User: The target is a ribbon-helix-helix domain-containing protein from Planctomycetaceae: MPQNTLNQYRDDNTREIDLADGSKRSVRMTPLLWEKLEFLQIVEGVTTAELATYALEEMTLQDVTFDRAFRGVVAHLANRWT

The starting design is a 75-residue minibinder: DDALGNPKTPEEAVAQLKDIRERVRRLRKSGKSKRRKRLGKFFLVGMAEAAVEEFPGASARRILREIRAEAAKEQ

Structure prediction before any mutation:
Amino acid sequence: MPQNTLNQYRDDNTREIDLADGSKRSVRMTPLLWEKLEFLQIVEGVTTAELATYALEEMTLQDVTFDRAFRGVVAHLANRWT
Amino acid sequence: DDALGNPKTPEEAVAQLKDIRERVRRLRKSGKSKRRKRLGKFFLVGMAEAAVEEFPGASARRILREIRAEAAKEQ
Repeated sequence: MPQNTLNQYRDDNTREIDLADGSKRSVRMTPLLWEKLEFLQIVEGVTTAELATYALEEMTLQDVTFDRAFRGVVAHLANRWT
Repeated sequence: DDALGNPKTPEEAVAQLKDIRERVRRLRKSGKSKRRKRLGKFFLVGMAEAAVEEFPGASARRILREIRAEAAKEQ
């Protein structure tokens, strides 16, 4: 699968998500992770606000960026289905 | 400013995976509650999985297997 850079991401893979408090954050994920997020919303009924709440807590506990924490939540939950 | 961000290179991804492995070990041996350890391991494994998905490779996959094994331990 050819990529435009070593990290396999494009700038257009950044989207805004809504947080529980009504604010927004930009998140960059692979197209595959965006598909996994959509899958989780359909089959688990989770919202991005719920996932973001977990990610916000983990930012503090692990001293990582929100973007990194959110990717981790999506990847792990989706990988439990495979 | 000091928060750990997503890796930008395969080498950085491998280094971060080694760091995540150590974070799992420290969390497992900490005095935190079982519930907090389970949640923390969940996030650490997920971050490792995302890194390997972005920068796949034999070293990355091997370290991910070690992270998963470490997270599965109770002590």

Where does it sit?

Reply: Its second helix lies along a mostly helical site that includes target Tyr54, Val73 and His76, while its opening loop runs past target Val64, Arg68 and Arg71. Every structure here is predicted, and every binding outcome is inferred from those structures, with nothing measured. Each round is compared with the baseline, the best design so far.

User: What does p.Gly5Leu + p.Glu53Asp + p.Gly57Ile do?

Reply: It ranks worse. Binder Glu53 originally rests against target Leu32 and pairs with Lys36, while both loop glycines make little or no contact. Shorter aspartate may lose that reach, but the variant cannot be placed reliably, and no single mutation can be blamed.

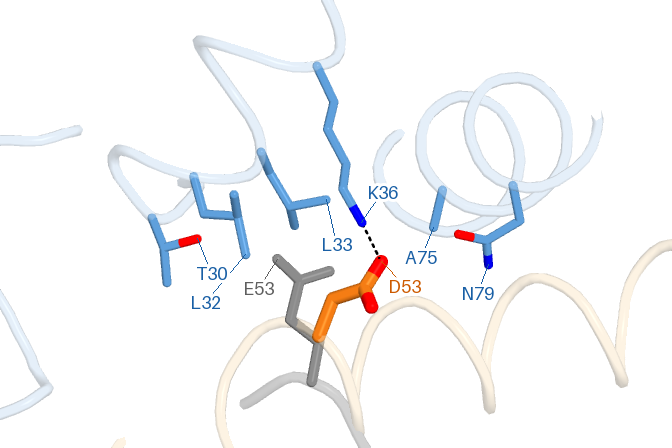
Close-up of p.Glu53Asp, with the old side chain gray, the new one orange, and target residues including Leu32 and Lys36 blue. Dashes in these pictures mark polar contacts in a single prediction; a bond that most other predictions lack is treated as absent in the text.

User: And p.Asp2Pro?

Reply: It is computed to be unfavorable. Binder Asp2, in the opening loop, has no lasting target contact, and the variant's placement is uncertain, so contacts offer no explanation.

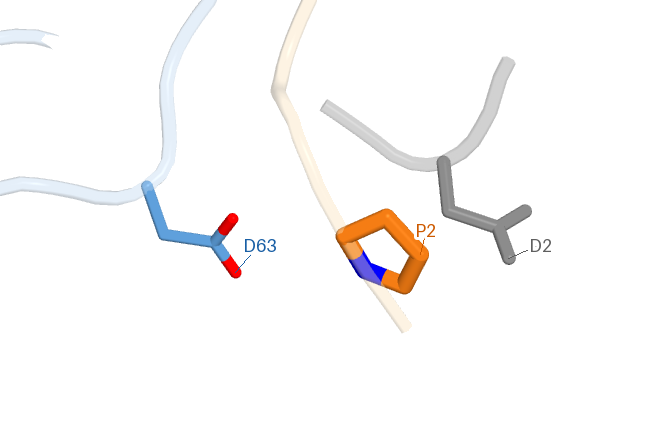
The p.Asp2Pro site with target Asp63.

User: What about p.Glu54Asp?

Reply: This is predicted to destabilize the complex. Glu54, on the binder's second helix, forms a salt bridge with target Arg71. Aspartate keeps the charge but may be too short, though no dependable bound model emerges to show it.

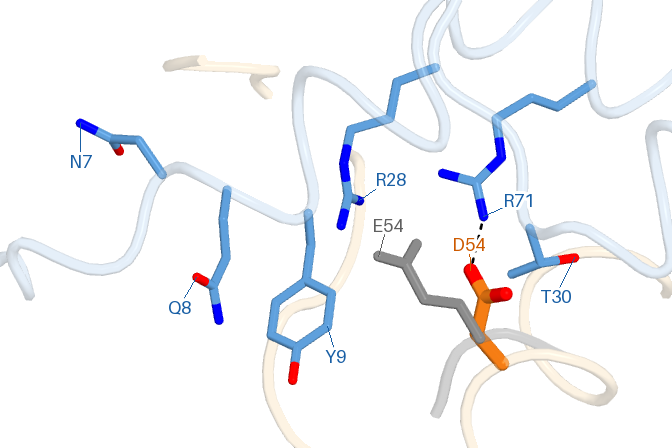
A view of p.Glu54Asp with target Arg28, Thr30 and Arg71.

User: How does p.Asp2Pro + p.Gly5Leu + p.Phe42Gly fare?

Reply: It ranks better and becomes the baseline. On the binder's second helix, Phe42's packing against target His76 and Leu77 gives way to a Gly42 backbone hydrogen bond with His76. Binder Pro2 makes no regular contact, and Leu5 only grazes the target. Binder Arg36 gains a salt bridge to target Glu58, while the opening loop loses some contacts. Removing the ring may let the helix settle closer, but the credit belongs to the set.

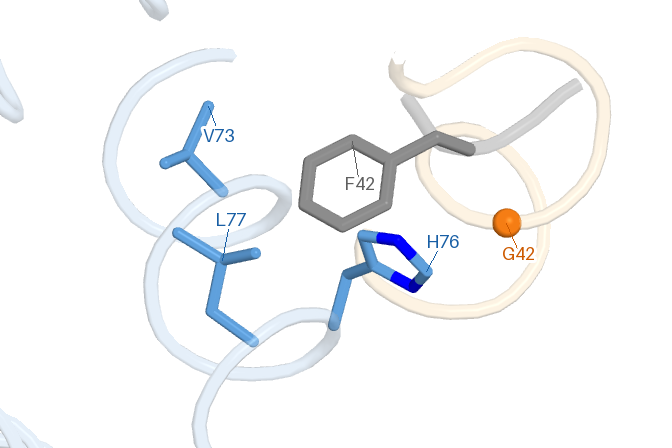
The p.Phe42Gly site with target Val73, His76 and Leu77.

User: What happens with p.Asn6Asp?

Reply: It is predicted to stabilize the complex greatly, and is carried forward. Binder Asn6, in the loop, hydrogen-bonds to target Asp67 and Arg71; aspartate instead forms salt bridges with target Arg28 and Arg71. That attraction apparently outweighs the like charge of nearby Asp67. Binder Pro7 also gains packing against target Arg68.

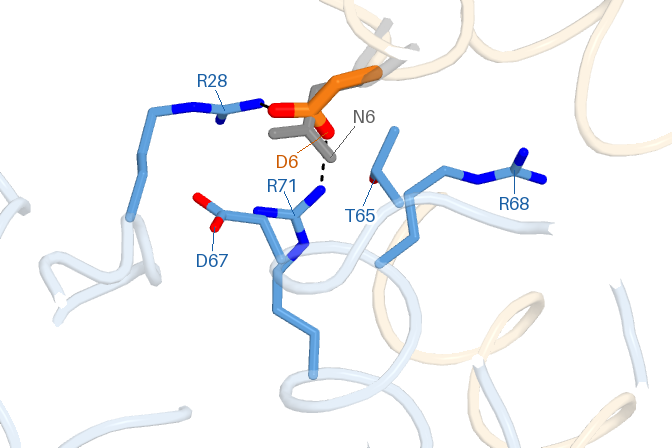
Close-up of p.Asn6Asp with target Arg28, Asp67, Arg68 and Arg71.

User: And p.Asp19Gln + p.Gly46Tyr + p.Glu53Tyr?

Reply: That ranks far worse, with no reliable placement. In the baseline, binder Asp19 has no stable contact, Gly46 skims target Gly72 and Ala75, and binder Glu53 hydrogen-bonds to target Thr30. Tyrosine could crowd position 46 or disrupt that bond, but this round cannot separate the effects.

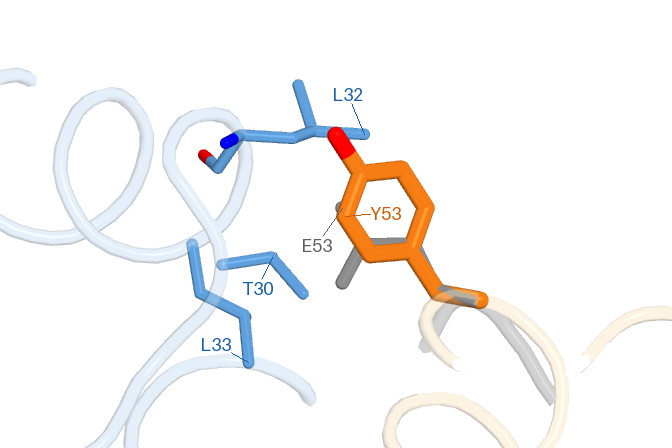
The p.Glu53Tyr site, with the variant overlaid on the earlier design's pose, and target Thr30, Leu32 and Leu33.

User: What does p.Gly57Thr do?

Reply: It is predicted to be harmful. Neither residue at this loop position engages the target, although binder Leu39 gains packing on target Val73 and His76. The contacts do not explain the loss; the loop may prefer glycine's flexibility.

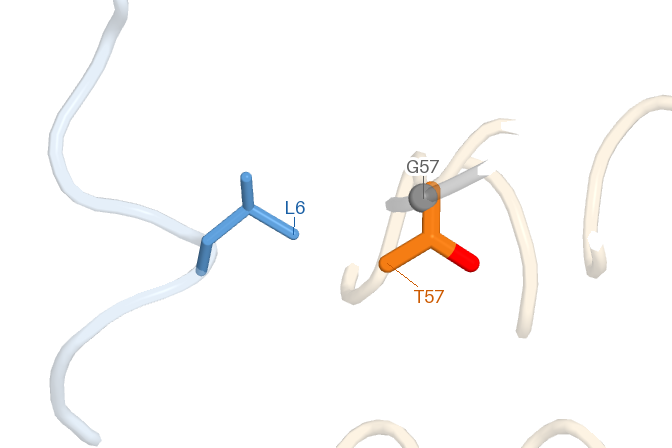
A view of p.Gly57Thr with target Leu6.

User: How about p.Pro2Asn?

Reply: The variant is expected to be a weaker binder. Neither residue holds a target contact, leaving the cause unclear. Proline alone ranks worse in the starting design, so its value may depend on context.

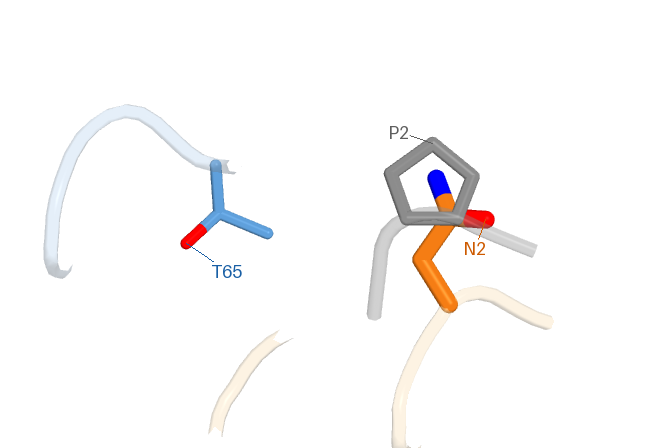
The p.Pro2Asn site with target Thr65.

User: And p.Asp1Ser?

Reply: It ranks worse. The binder's first residue has no persistent contact either way, and added packing between binder Glu49 and target Asn79 does not account for the decline.

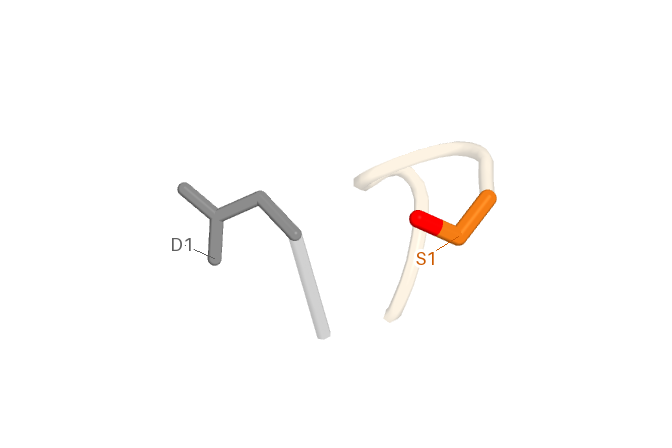
Close-up of p.Asp1Ser, with the old binder overlaid on the new pose and no target residue near enough to draw.

User: What comes of p.Gln16Met + p.Arg23Glu + p.Glu49Gln?

Reply: Together they are computed to be highly unfavorable. On the binder's first helix, Met16 still touches target Arg68 but lacks glutamine's hydrogen bond, and binder Glu23 loses arginine's bond to the backbone of target Gln62. Binder Gln49 preserves the bond to target Asn79. The lost hydrogen bonds are plausible causes, though no mutation is isolated.

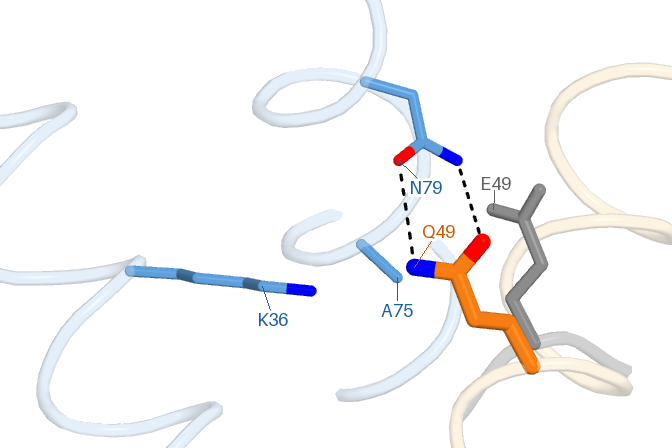
A view of p.Glu49Gln with target Lys36, Ala75 and Asn79.

User: What about p.Ala51Ile?

Reply: It is predicted to be helpful and joins the baseline. On the binder's second helix, Ala51 makes no consistent contact, whereas isoleucine reaches target Arg68, whose long side chain offers packing surface as well as charge. Binder Leu39 and Phe43 gain contact with target Tyr54, although binder Pro7 and Gln16 give up packing on target Arg68.

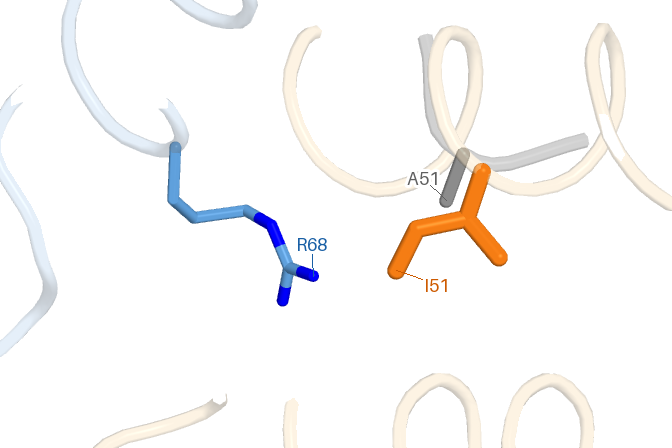
The p.Ala51Ile site with target Arg68.

User: How does p.Leu4Tyr fare?

Reply: It ranks far worse. Binder Leu4, in the loop, rests on target Val64; tyrosine keeps this and adds packing and a backbone hydrogen bond with target Arg68. However, binder Arg36 loses target Glu58 and Leu61, and binder Phe43 leaves target Tyr54. The larger ring may shift the binder, making a local gain costly elsewhere.

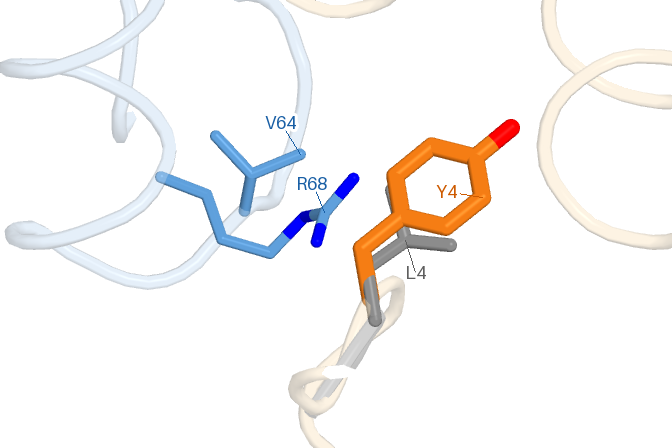
Close-up of p.Leu4Tyr with target Val64 and Arg68.

User: And p.Met47Ser?

Reply: A much weaker binder is expected. Met47, in the binder's second helix, lies across target Val64, Arg68 and Gly72, while serine only brushes the latter two. A small polar group probably leaves that space underfilled.

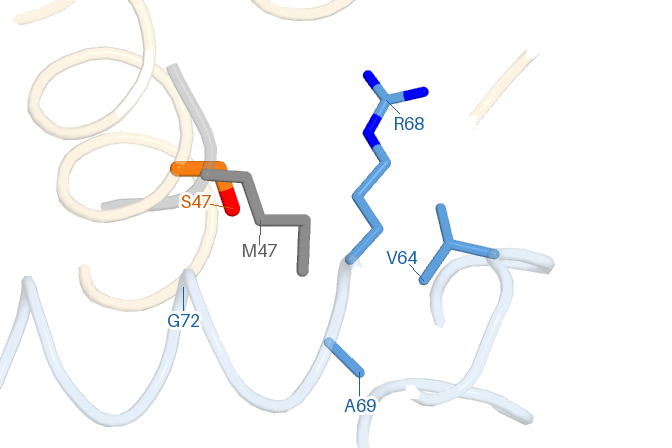
A view of p.Met47Ser with target Val64, Arg68 and Gly72.

User: What does p.Leu5Ile do?

Reply: It is predicted to destabilize the complex severely. Binder Leu5 only grazes target Arg68, and isoleucine holds no contact, which hardly explains so large a change. Branching nearer the backbone may disturb the loop and the overall fit, since binder Phe43 also leaves target Tyr54 and His76.

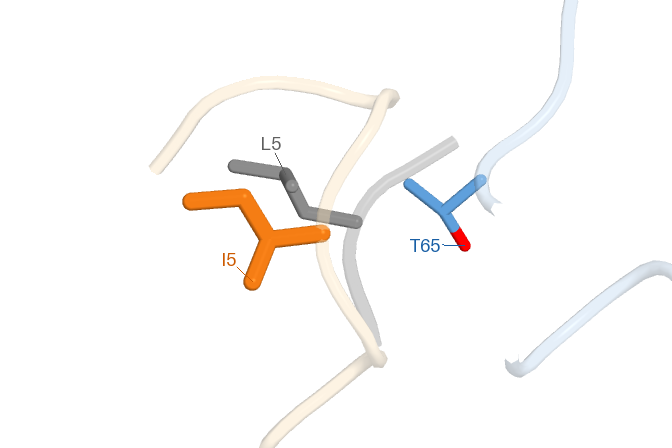
The p.Leu5Ile site with target Thr65.

User: How about p.Arg36Lys?

Reply: This mutation is computed to be very unfavorable. Arg36, on the binder's second helix, pairs with target Glu58 and leans on Leu61; lysine maintains neither contact. Charge alone seems insufficient without arginine's reach and broad, flat tip.

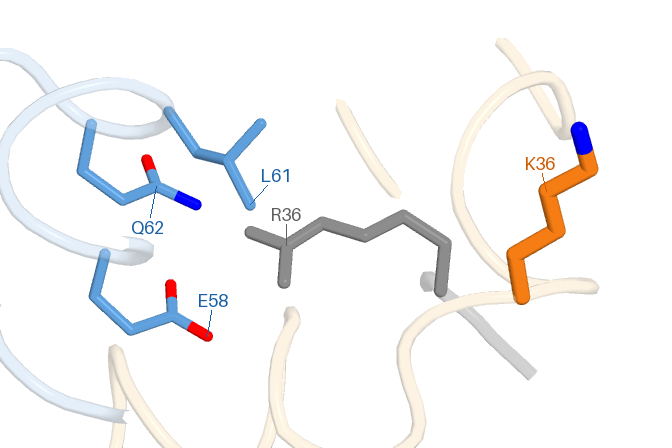
Close-up of p.Arg36Lys with target Glu58, Leu61 and Gln62.

User: What happens with p.Leu4Lys + p.Asp6Leu + p.Phe43Tyr?

Reply: The combination ranks far worse. Binder Lys4 trades packing on target Val64 for a salt bridge with Asp63. Binder Leu6 touches the target but forfeits aspartate's salt bridges to its Arg28, Arg68 and Arg71, and binder Tyr43 loses target Tyr54. Removing the acid looks costly, but any of these mutations could contribute.

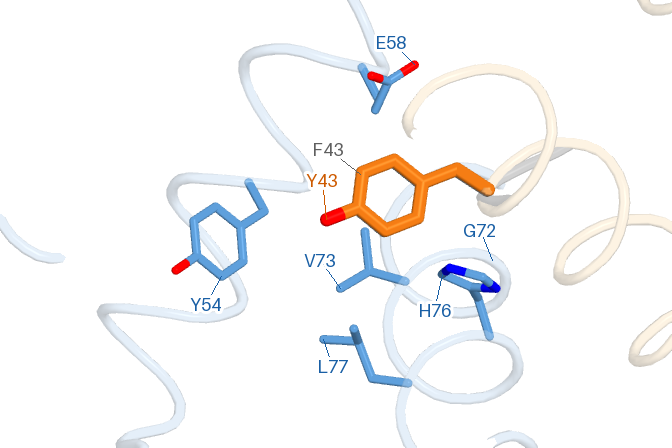
A view of p.Phe43Tyr with target Tyr54, Glu58, Val73 and His76.

User: And p.Phe43His?

Reply: It is predicted to be very harmful. Binder Phe43 nestles among target Tyr54, Glu58, Val73 and His76, whereas the histidine variant has no trustworthy bound arrangement. A smaller, more polar ring probably fills this patch poorly.

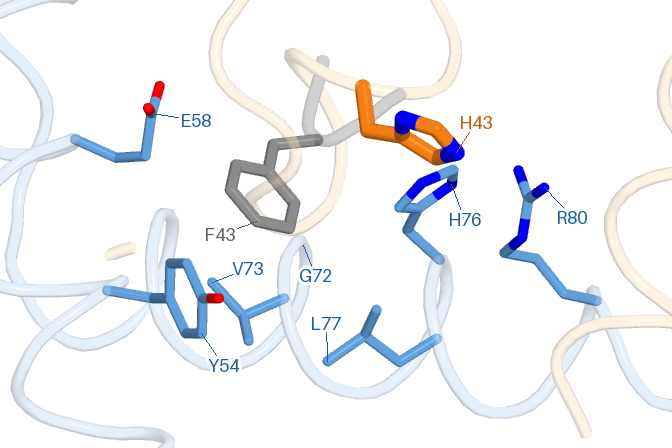
The p.Phe43His variant overlaid on the earlier design's pose, with target Tyr54, Glu58, Val73 and His76.

User: Which design is best overall?

Reply: The one carrying p.Asp2Pro + p.Gly5Leu + p.Asn6Asp + p.Phe42Gly + p.Ala51Ile, which ranks far better than the start and has a confidently predicted interface.

Its sequence is: DPALLDPKTPEEAVAQLKDIRERVRRLRKSGKSKRRKRLGKGFLVGMAEAIVEEFPGASARRILREIRAEAAKEQ

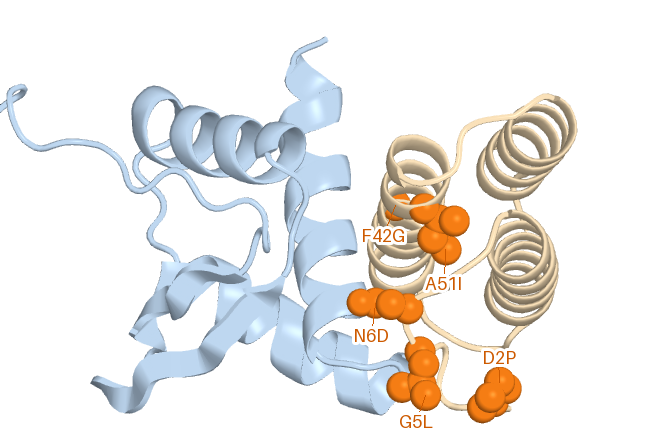
The whole final complex, with the target pale blue, the binder pale orange, and side chains that differ from the start as orange spheres.

User: What does this target want from a binder?

Reply: The predictions favor well-placed charges around a hydrophobic center. Binder Asp6 meets target Arg28, Arg68 and Arg71, while binder Arg36 reaches target Glu58. The center needs a nonpolar ring at binder position 43, a long hydrophobic side chain at 47 and isoleucine's extra bulk at 51.

They also favor leucine at binder positions 4 and 5. Support for binder Gly42, a small residue at 46, and hydrogen bonding from Gln16, Arg23 and Glu53 is less direct, coming only from combined mutations.

The predictions argue against shrinking binder Met47, making Phe43 more polar or putting tyrosine at position 4. They also caution against assuming that similar residues are interchangeable: lysine for Arg36, isoleucine for Leu5 and aspartate for Glu54 are all computed to be unfavorable.